# Mutating a minibinder against YxlF

The target is the putative ABC transporter ATP-binding protein YxlF from Lachnospiraceae.

Target sequence: MGAIIETPSIYLDMTAEENLKIQYRILGLPSYDGLNDILKITGLEHTGKKKVKNFSLGMRQRLGIAAALAGDPDFLILDEPVNGLDPQGIIEIRELILRLNRKHQITFLISSHILDELSRLATHYGFIDNGQLVKEISQEELDAICGKCLRLEVTNVQNLALVLDRMKIDYNIISEQTADIFAKPSISELTLALLEEDCEIISMQERNESLESYYVSLIGGVKYE

Starting binder: MSWKEAARILVERFRDQGGYIFAFAKDEEEQKELRKALEEVAKEFKAKIILVVFDEEDRRRRR

Predicted structure:
């Protein structure tokens, strides 16, 4: 028999431990077995007597997940789990999800209207438009479609192209100052070669092809195999 | 296909695959419809499924 628990109630004037105890009581659990383990895995074991109203947003979100763990779930649906978090908070939620999946064998479905770092952890993707599941693919399939590359912003893309041709590096020009290259050359060698052609690197970033671009192509009527 | 049927496909397929599934809806309004549908489908399953929502309070704190 599966049990459904909507968003657990979080009581701002109480500690993390007190919140978990209330959740245990609401669920009718016979003891607080596992409560301290939940605090530990969610990174809240050291909060002590600190009231939740004094938690960061990331700490409150981890407490929400902690309260859900009291129900001993097989499957967690997280709706918009990193909305409003700073980069460190996103890292902490990501690491928590990975630990729970590995240690407790909990399956996750993460729903969002934002394609961000959590989407990159997914093993499987469902893209929805107007109540229709327009595409369902694995991470491996998506990687094959999106590719991986090094995005360069430079002072002169034409001179970049001359250097890349000479170095036998495949590339795709994006704009007058931006190109994607499909290699990972020595930074020193590339920089020196570009300087000889009066070209400077403004920025360099590893990237996957945009999930946003892929999604837009799906809803625009173009279908992929 | 209805929102409920889309949610059912996601949940049923995902249970067989394990790991993480990322369900993308194009905007906040569709996200809310997906959430409602997932909630309804979750009630039909024997496995313990818990929905955790960060949406309303968290949006106000982004700024």
């Amino acid at each position: 028999m599966g049990a459904i628990i909507e968003t657990p109630s979080i009581y701002l004037d109480m500690t993390a431990e007190e919140n978990l105890k209330i959740q245990y009581r609401i669920l009718g659990l016979p003891s607080y077995d596992g409560l301290n383990d939940i605090l530990k895995i969610t990174g809240l074991e050291h909060t002590g007597k600190k009231k939740v109203k004094n938690f960061s947003l990331g700490m409150r979100q981890r407490l929400g997940i902690a309260a859900a763990l009291a129900g001993d779930p097989d499957f967690l649906i997280l709706d918009e789990p990193v909305n409003g978090l700073d980069p460190q908070g996103i890292i902490e939620i990501r690491e928590l999800i990975l630990r729970l999946n590995r240690k407790h064998q909990i399956t996750f479905l993460i729903s969002s209207h934002i394609l961000d770092e959590l989407s990159r952890l997914a093993t499987h993707y469902g893209f929805i438009d107007n109540g229709q599941l327009v595409k369902e693919i694995s991470q491996e399939e998506l990687d094959a479609i999106c590719g991986k590359c090094l995005r360069l912003e430079v002072t002169n893309v034409q001179n970049l192209a001359l250097v890349l041709d000479r170095m036998k590096i495949d590339y795709n020009i994006i704009s007058e100052q931006t190109a994607d290259i499909f290699a990972k050359p020595s930074i020193s060698e590339l920089t020196l070669a570009l300087l000889e052609e009066d070209c400077e690197i403004i920025s360099m970033q590893e990237r996957n092809e945009s999930l946003e671009s892929y999604y837009v192509s799906l809803i625009g009527g173009v279908k992929y195999e | 296909m209805s929102w409920k049927e889309a949610a059912r496909i996601l949940v049923e397929r995902f249970r067989d695959q394990g790991g993480y599934i990322f369900a993308f809806a194009k905007d906040e309004e569709e996200q809310k419809e997906l959430r409602k549908a997932l909630e309804e489908v979750a009630k039909e399953f024997k496995a313990k499924i818990i929905l955790v929502v960060f949406d309303e309070e968290d949006r106000r704190r982004r700024r």

All structures and outcomes here are computational predictions of the binding interface, not measurements.

## 1. A6S

The A6S variant's predicted interaction keeps the strength of the starting design, which remains the current lead. In the binder's first helix, Ala6 only grazes target Gly131 and Leu133. Serine hydrogen-bonds to their backbones, but binder Met1 loses target Gln132, perhaps offsetting the gain.

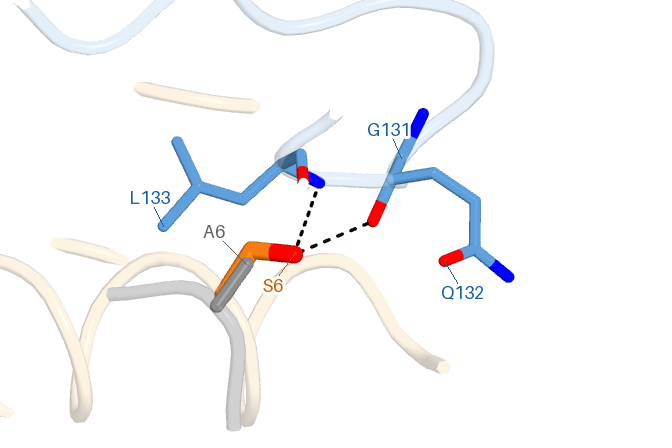
A6S beside target Gly131, Gln132 and Leu133, with the old side chain gray, the new one orange and target residues blue. Only one of the repeated predictions is pictured each time, with dashes for its possible hydrogen bonds; some don't hold up in repeat predictions, and the text doesn't count them.

## 2. D58H

The short version for D58H: likely no change in predicted binding. Asp58, in the binder's C-terminal tail, has no stable partner. Histidine rests against target Thr7, apparently too small an addition to matter, and is not kept.

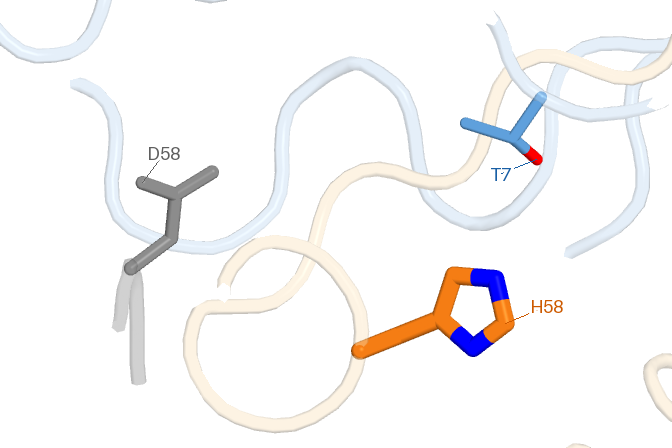
D58H near target Thr7, with the old binder overlaid on the new pose.

## 3. L10I

The L10I variant's predicted affinity is far lower than the current lead's. Leu10, in the binder's first helix, packs against target Leu133; with isoleucine, the binder cannot be placed reliably. Branching next to the backbone may suit this helical site poorly, though no dependable contacts are available to test that idea.

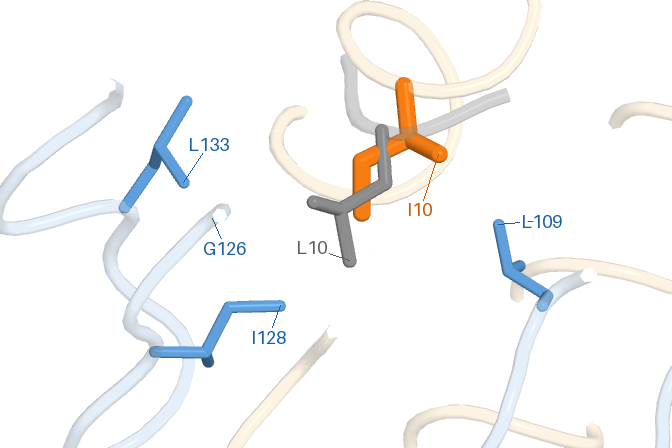
L10I with target Leu109, Gly126, Ile128 and Leu133.

## 4. D27E, K46R, L51M

Relative to the current lead, the design with D27E, K46R and L51M is expected to bind far worse. On the binder's second strand, Met51 meets target Ile77 just as leucine does. The two loop mutations keep their charges and make only glancing contacts. Elsewhere, binder Gly19 loses a backbone hydrogen bond to target Phe108, while binder Tyr20 gains one. These shifts do not explain so large a drop.

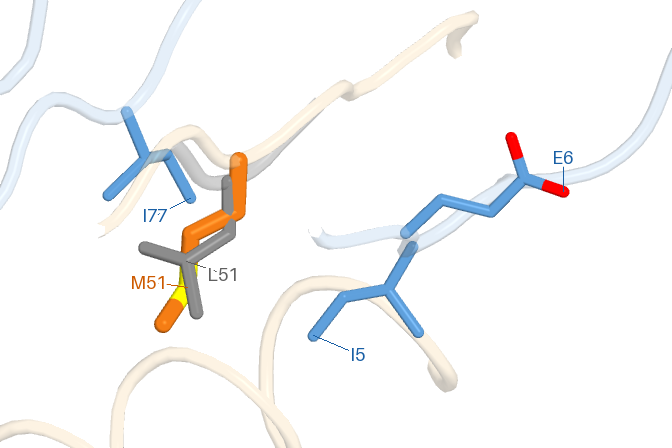
L51M with target Ile5, Glu6 and Ile77.

## 5. D55S

The D55S change is predicted to be neutral for binding and is left behind. Neither aspartate nor serine at this binder loop position holds on to the target, so the charge seems dispensable.

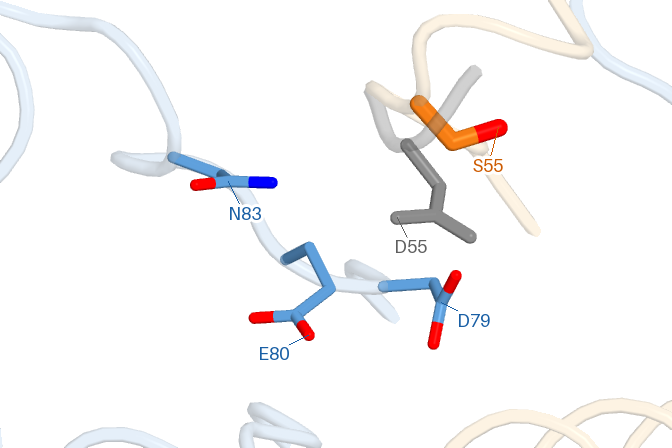
D55S near target Asp79, Glu80 and Asn83.

## 6. F14M

The binder with F14M is predicted to outbind the current lead and takes its place. Phe14, in the first helix, only brushes target Phe75 and Thr107. Methionine packs against both, plus target Ile77, Phe108 and Leu109. Its flexible chain probably settles onto this largely hydrophobic sheet better than a rigid ring, outweighing lost packing at binder Val11, Arg13 and Leu38.

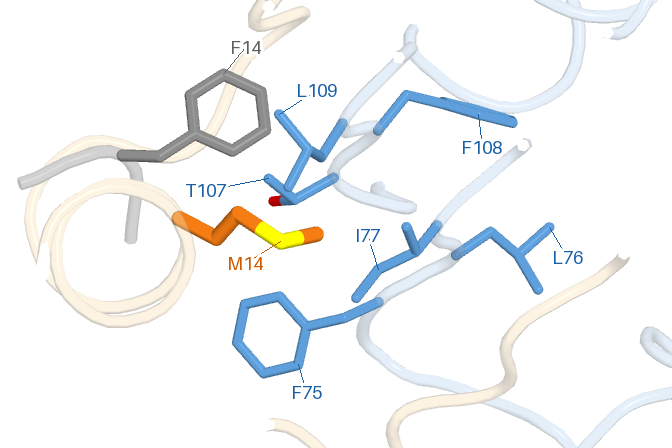
F14M with target Phe75, Leu76, Ile77, Thr107, Phe108 and Leu109.

## 7. E30Q, V53S, R62W

The modelled interaction of the E30Q, V53S and R62W variant stays about as strong as the current lead's. In the binder's second helix, Gln30 replaces a like-charge encounter with target Asp129 by hydrogen bonds to it and target Asn130. Binder Ser53 adds a hydrogen bond to target Asp79, and the tail's Trp62 finds target Ile10, Leu12, Leu57 and Arg60. However, binder Ile49 and Leu51 lose backbone pairing with target Ile5 and Thr7, which may cancel these gains. The set is not carried forward.

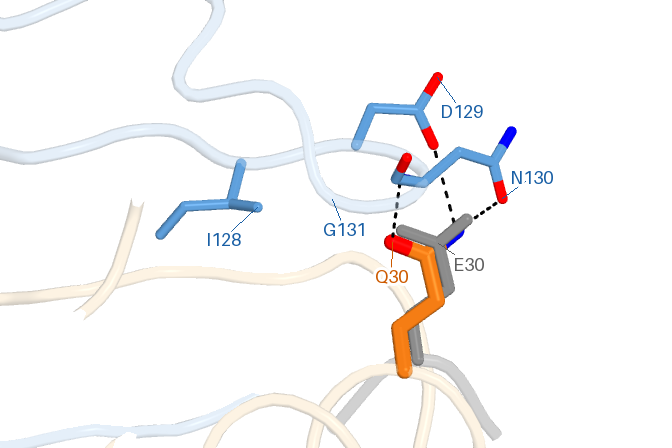
E30Q with target Ile128, Asp129, Asn130 and Gly131.

## 8. D27P, R59N, R63E

The short version for D27P, R59N and R63E: much weaker predicted binding. Binder Asp27 and Arg63 give up faint contacts with target His113 and Leu12, none of the new residues has a stable partner, and the binder docks differently. A loop stiffened by proline or a less positive tail could be responsible, but the contacts cannot say.

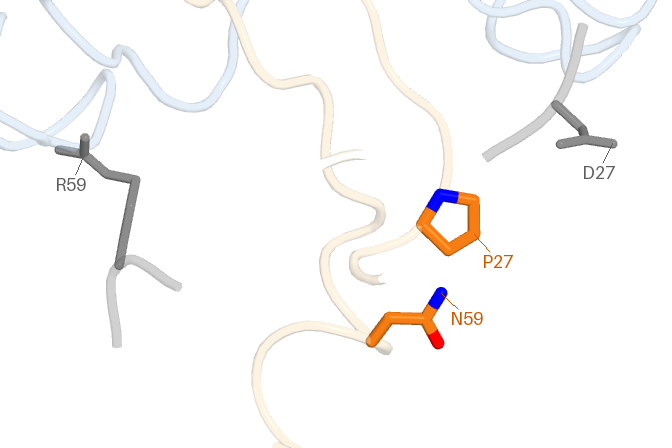
R59N and D27P, with the old binder overlaid on the new pose and no target residue near enough to draw.

## 9. V11D, E28G, R61V

With V11D, E28G and R61V, computed affinity seems the same as the current lead's, so the lead stays. Binder Val11 loses a marginal contact with target Ile77, Gly28 cannot replace glutamate's packing on target His113, and position 61 is unengaged either way. The pose also changes, so the tie is weak evidence that these positions are free to vary.

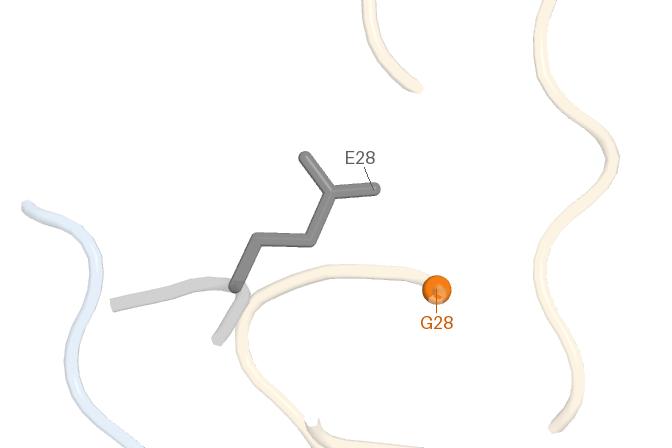
E28G, with the old binder overlaid on the new pose and no target residue within drawing range.

## 10. Q17L, R62W, R63L

Relative to the current lead, the design with Q17L, R62W and R63L probably binds better in the model, and it becomes the new lead. Leu17, in the first helix, keeps glutamine's packing on target His124 without the hydrogen bond. The previously loose tail now lies along a target loop: Trp62 packs on target Ile10, Leu12 and Arg60, and Leu63 on target Ser9 and Tyr11. Binder Arg61 and Leu63 both form backbone hydrogen bonds with target Ile10.

Hydrophobic anchoring of the tail is a plausible cause. Still, R62W also appears in the neutral design 7, and no single mutation can take the credit.

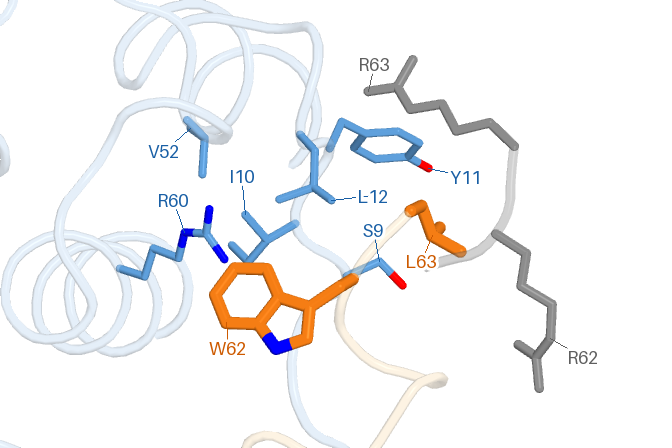
R63L and R62W with target Ser9, Ile10, Tyr11, Leu12, Val52 and Arg60, the old binder overlaid on the new pose.

## 11. G18D, A23E, F54A

Together, G18D, A23E and F54A are predicted to hurt binding badly. Binder Phe54, just past the second strand, covers target Gln61, Ile65, Leu78, Glu80 and Pro81; alanine retains only the backbone bond to target Asp79. On the first strand, Glu23 hydrogen-bonds to target Ser111 but brings a charge against hydrophobic target Ile128. Binder Asp18 makes only slight contact. The missing ring and the enclosed charge are both reasonable suspects.

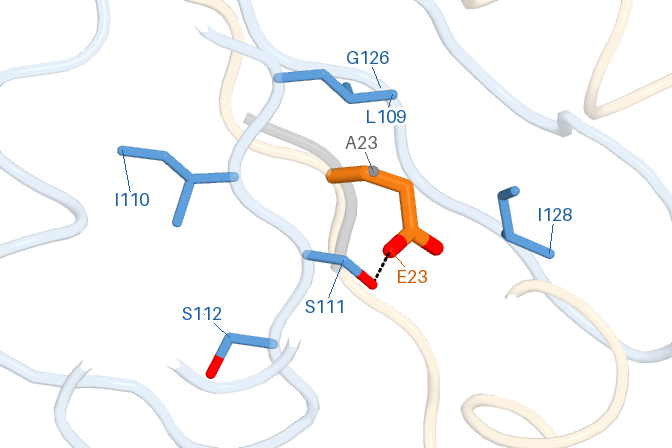
A23E with target Leu109, Ile110, Ser111, Ser112, Gly126 and Ile128.

## 12. L10Y

The binder with L10Y is expected to fall far short of the current lead. Tyrosine packs on target Leu109, as leucine now does, but binder Met1 loses target Leu133 and binder Arg61 loses target Thr7 and Ile10. The larger ring may displace the binder. Taken with L10I, this suggests that the site needs leucine's particular shape.

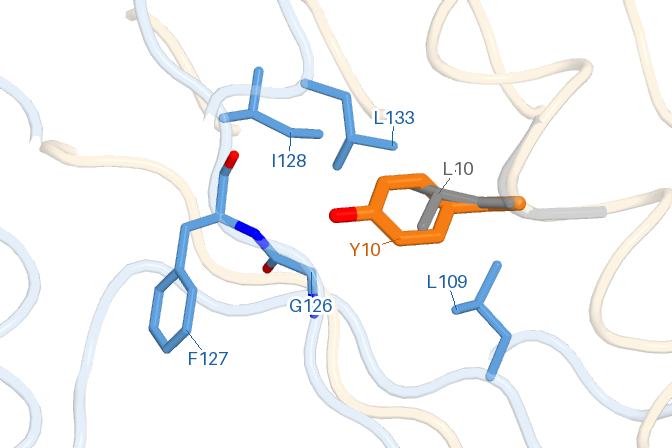
L10Y with target Leu109, Gly126, Phe127, Ile128 and Leu133.

## 13. R15M, L17M, E30V

The modelled interaction of the R15M, L17M and E30V variant is far weaker than the current lead's. Neither methionine holds a target contact, so the first helix loses Leu17's packing on target His124 and Arg15's light touch on target Phe75. Binder position 30 leaves target Asp129 and Asn130 for Thr107. The whole pose differs, which prevents blaming any one mutation.

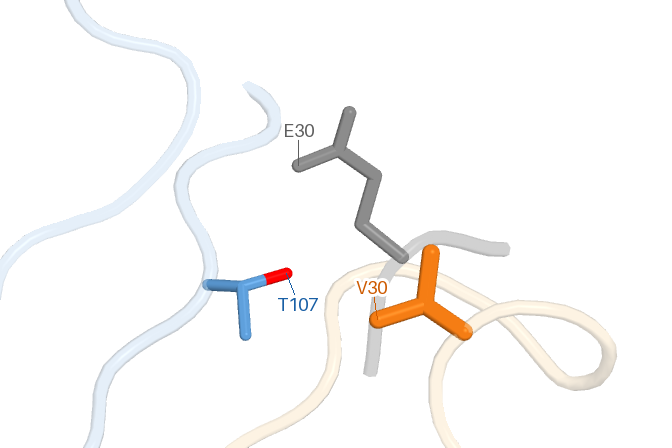
E30V beside target Thr107, with the old binder overlaid on the new pose.

## 14. F22D

The short version for F22D: likely worse binding, by prediction. Phe22, on the binder's first strand, packs against target Ile110, Ser112, Leu115, Ser119 and Tyr125. Aspartate preserves the backbone bonds to target His124 and Gly126 but packs only on target Ala122 and Tyr125. A short, charged side chain probably leaves this mostly hydrophobic pocket underfilled.

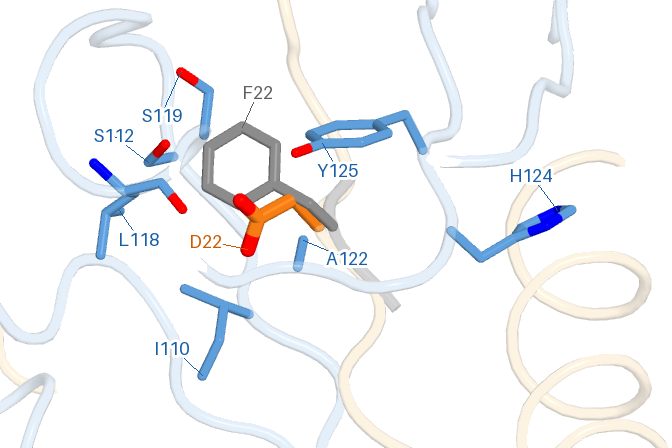
F22D with target Ile110, Ser112, Leu118, Ser119, Ala122, His124 and Tyr125.

## 15. Y20I, F22L, E30Q

With Y20I, F22L and E30Q, predicted affinity is higher than the current lead's, and all three are kept. Binder Ile20 gives up tyrosine's contacts with target Ile110 and Leu118, including a hydrogen bond, and picks up target Asn101 and Phe108. Binder Leu22 now covers target Ile110 and Leu118 along with Tyr125, so the two smaller side chains seem to share the hydrophobic surface well. Both retain their backbone pairing.

Binder Gln30 again hydrogen-bonds to target Asp129 and Asn130, although binder Lys26 loses its salt bridge to that aspartate. The gain belongs to the set as a whole.

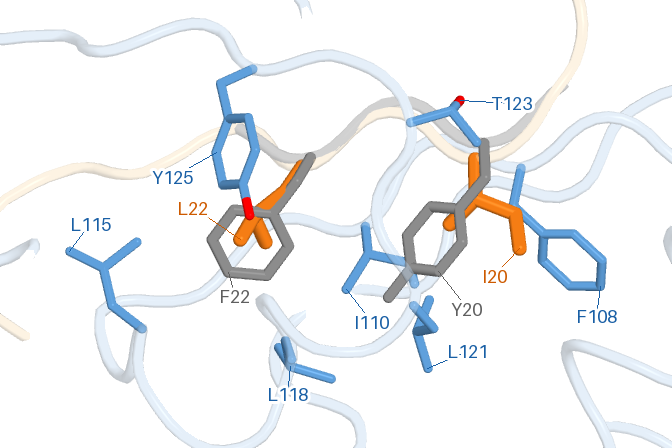
Y20I and F22L with target Phe108, Ile110, Leu115, Leu118, Leu121, Thr123 and Tyr125.

## The best design

Design 15 is the best overall, with a confidently modelled interface and far better predicted binding than the start. It carries F14M, Q17L, Y20I, F22L, E30Q, R62W and R63L.

Final binder: MSWKEAARILVERMRDLGGIILAFAKDEEQQKELRKALEEVAKEFKAKIILVVFDEEDRRRWL

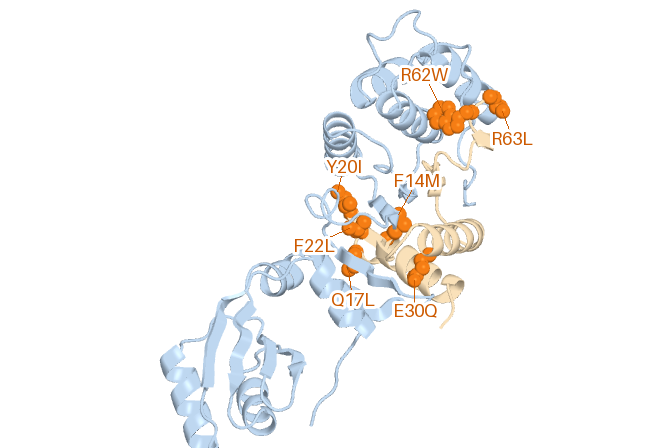
The whole final complex, with the target pale blue, the binder pale orange and side chains that differ from the start as orange spheres.

## What the target wants

The predictions favor a binder that completes the target's sheet. Binder residues 19–25 pair with target Phe108–Ser112 and Thr123–Ile128, while binder residues 48–54 pair with target Asp74–Asp79 and the target's N-terminal segment.

Around these strands, the models favor well-fitted hydrophobic side chains. In the binder's first helix, that means leucine at 10 and flexible methionine at 14, the only mutation to improve predicted binding alone. Ile20, Leu22, Phe24 and Phe54 supply broad packing. Neutral Gln30 beside target Asp129, Leu17 against target His124 and a Trp62–Leu63 tail are also favored, though only as parts of combinations.

The predictions argue against isoleucine or tyrosine at binder position 10 and aspartate at 22. Less certainly, they argue against glutamate at 23 or removing the ring at 54. Small added contacts at the edge, as at binder positions 6 and 58, bring no predicted benefit.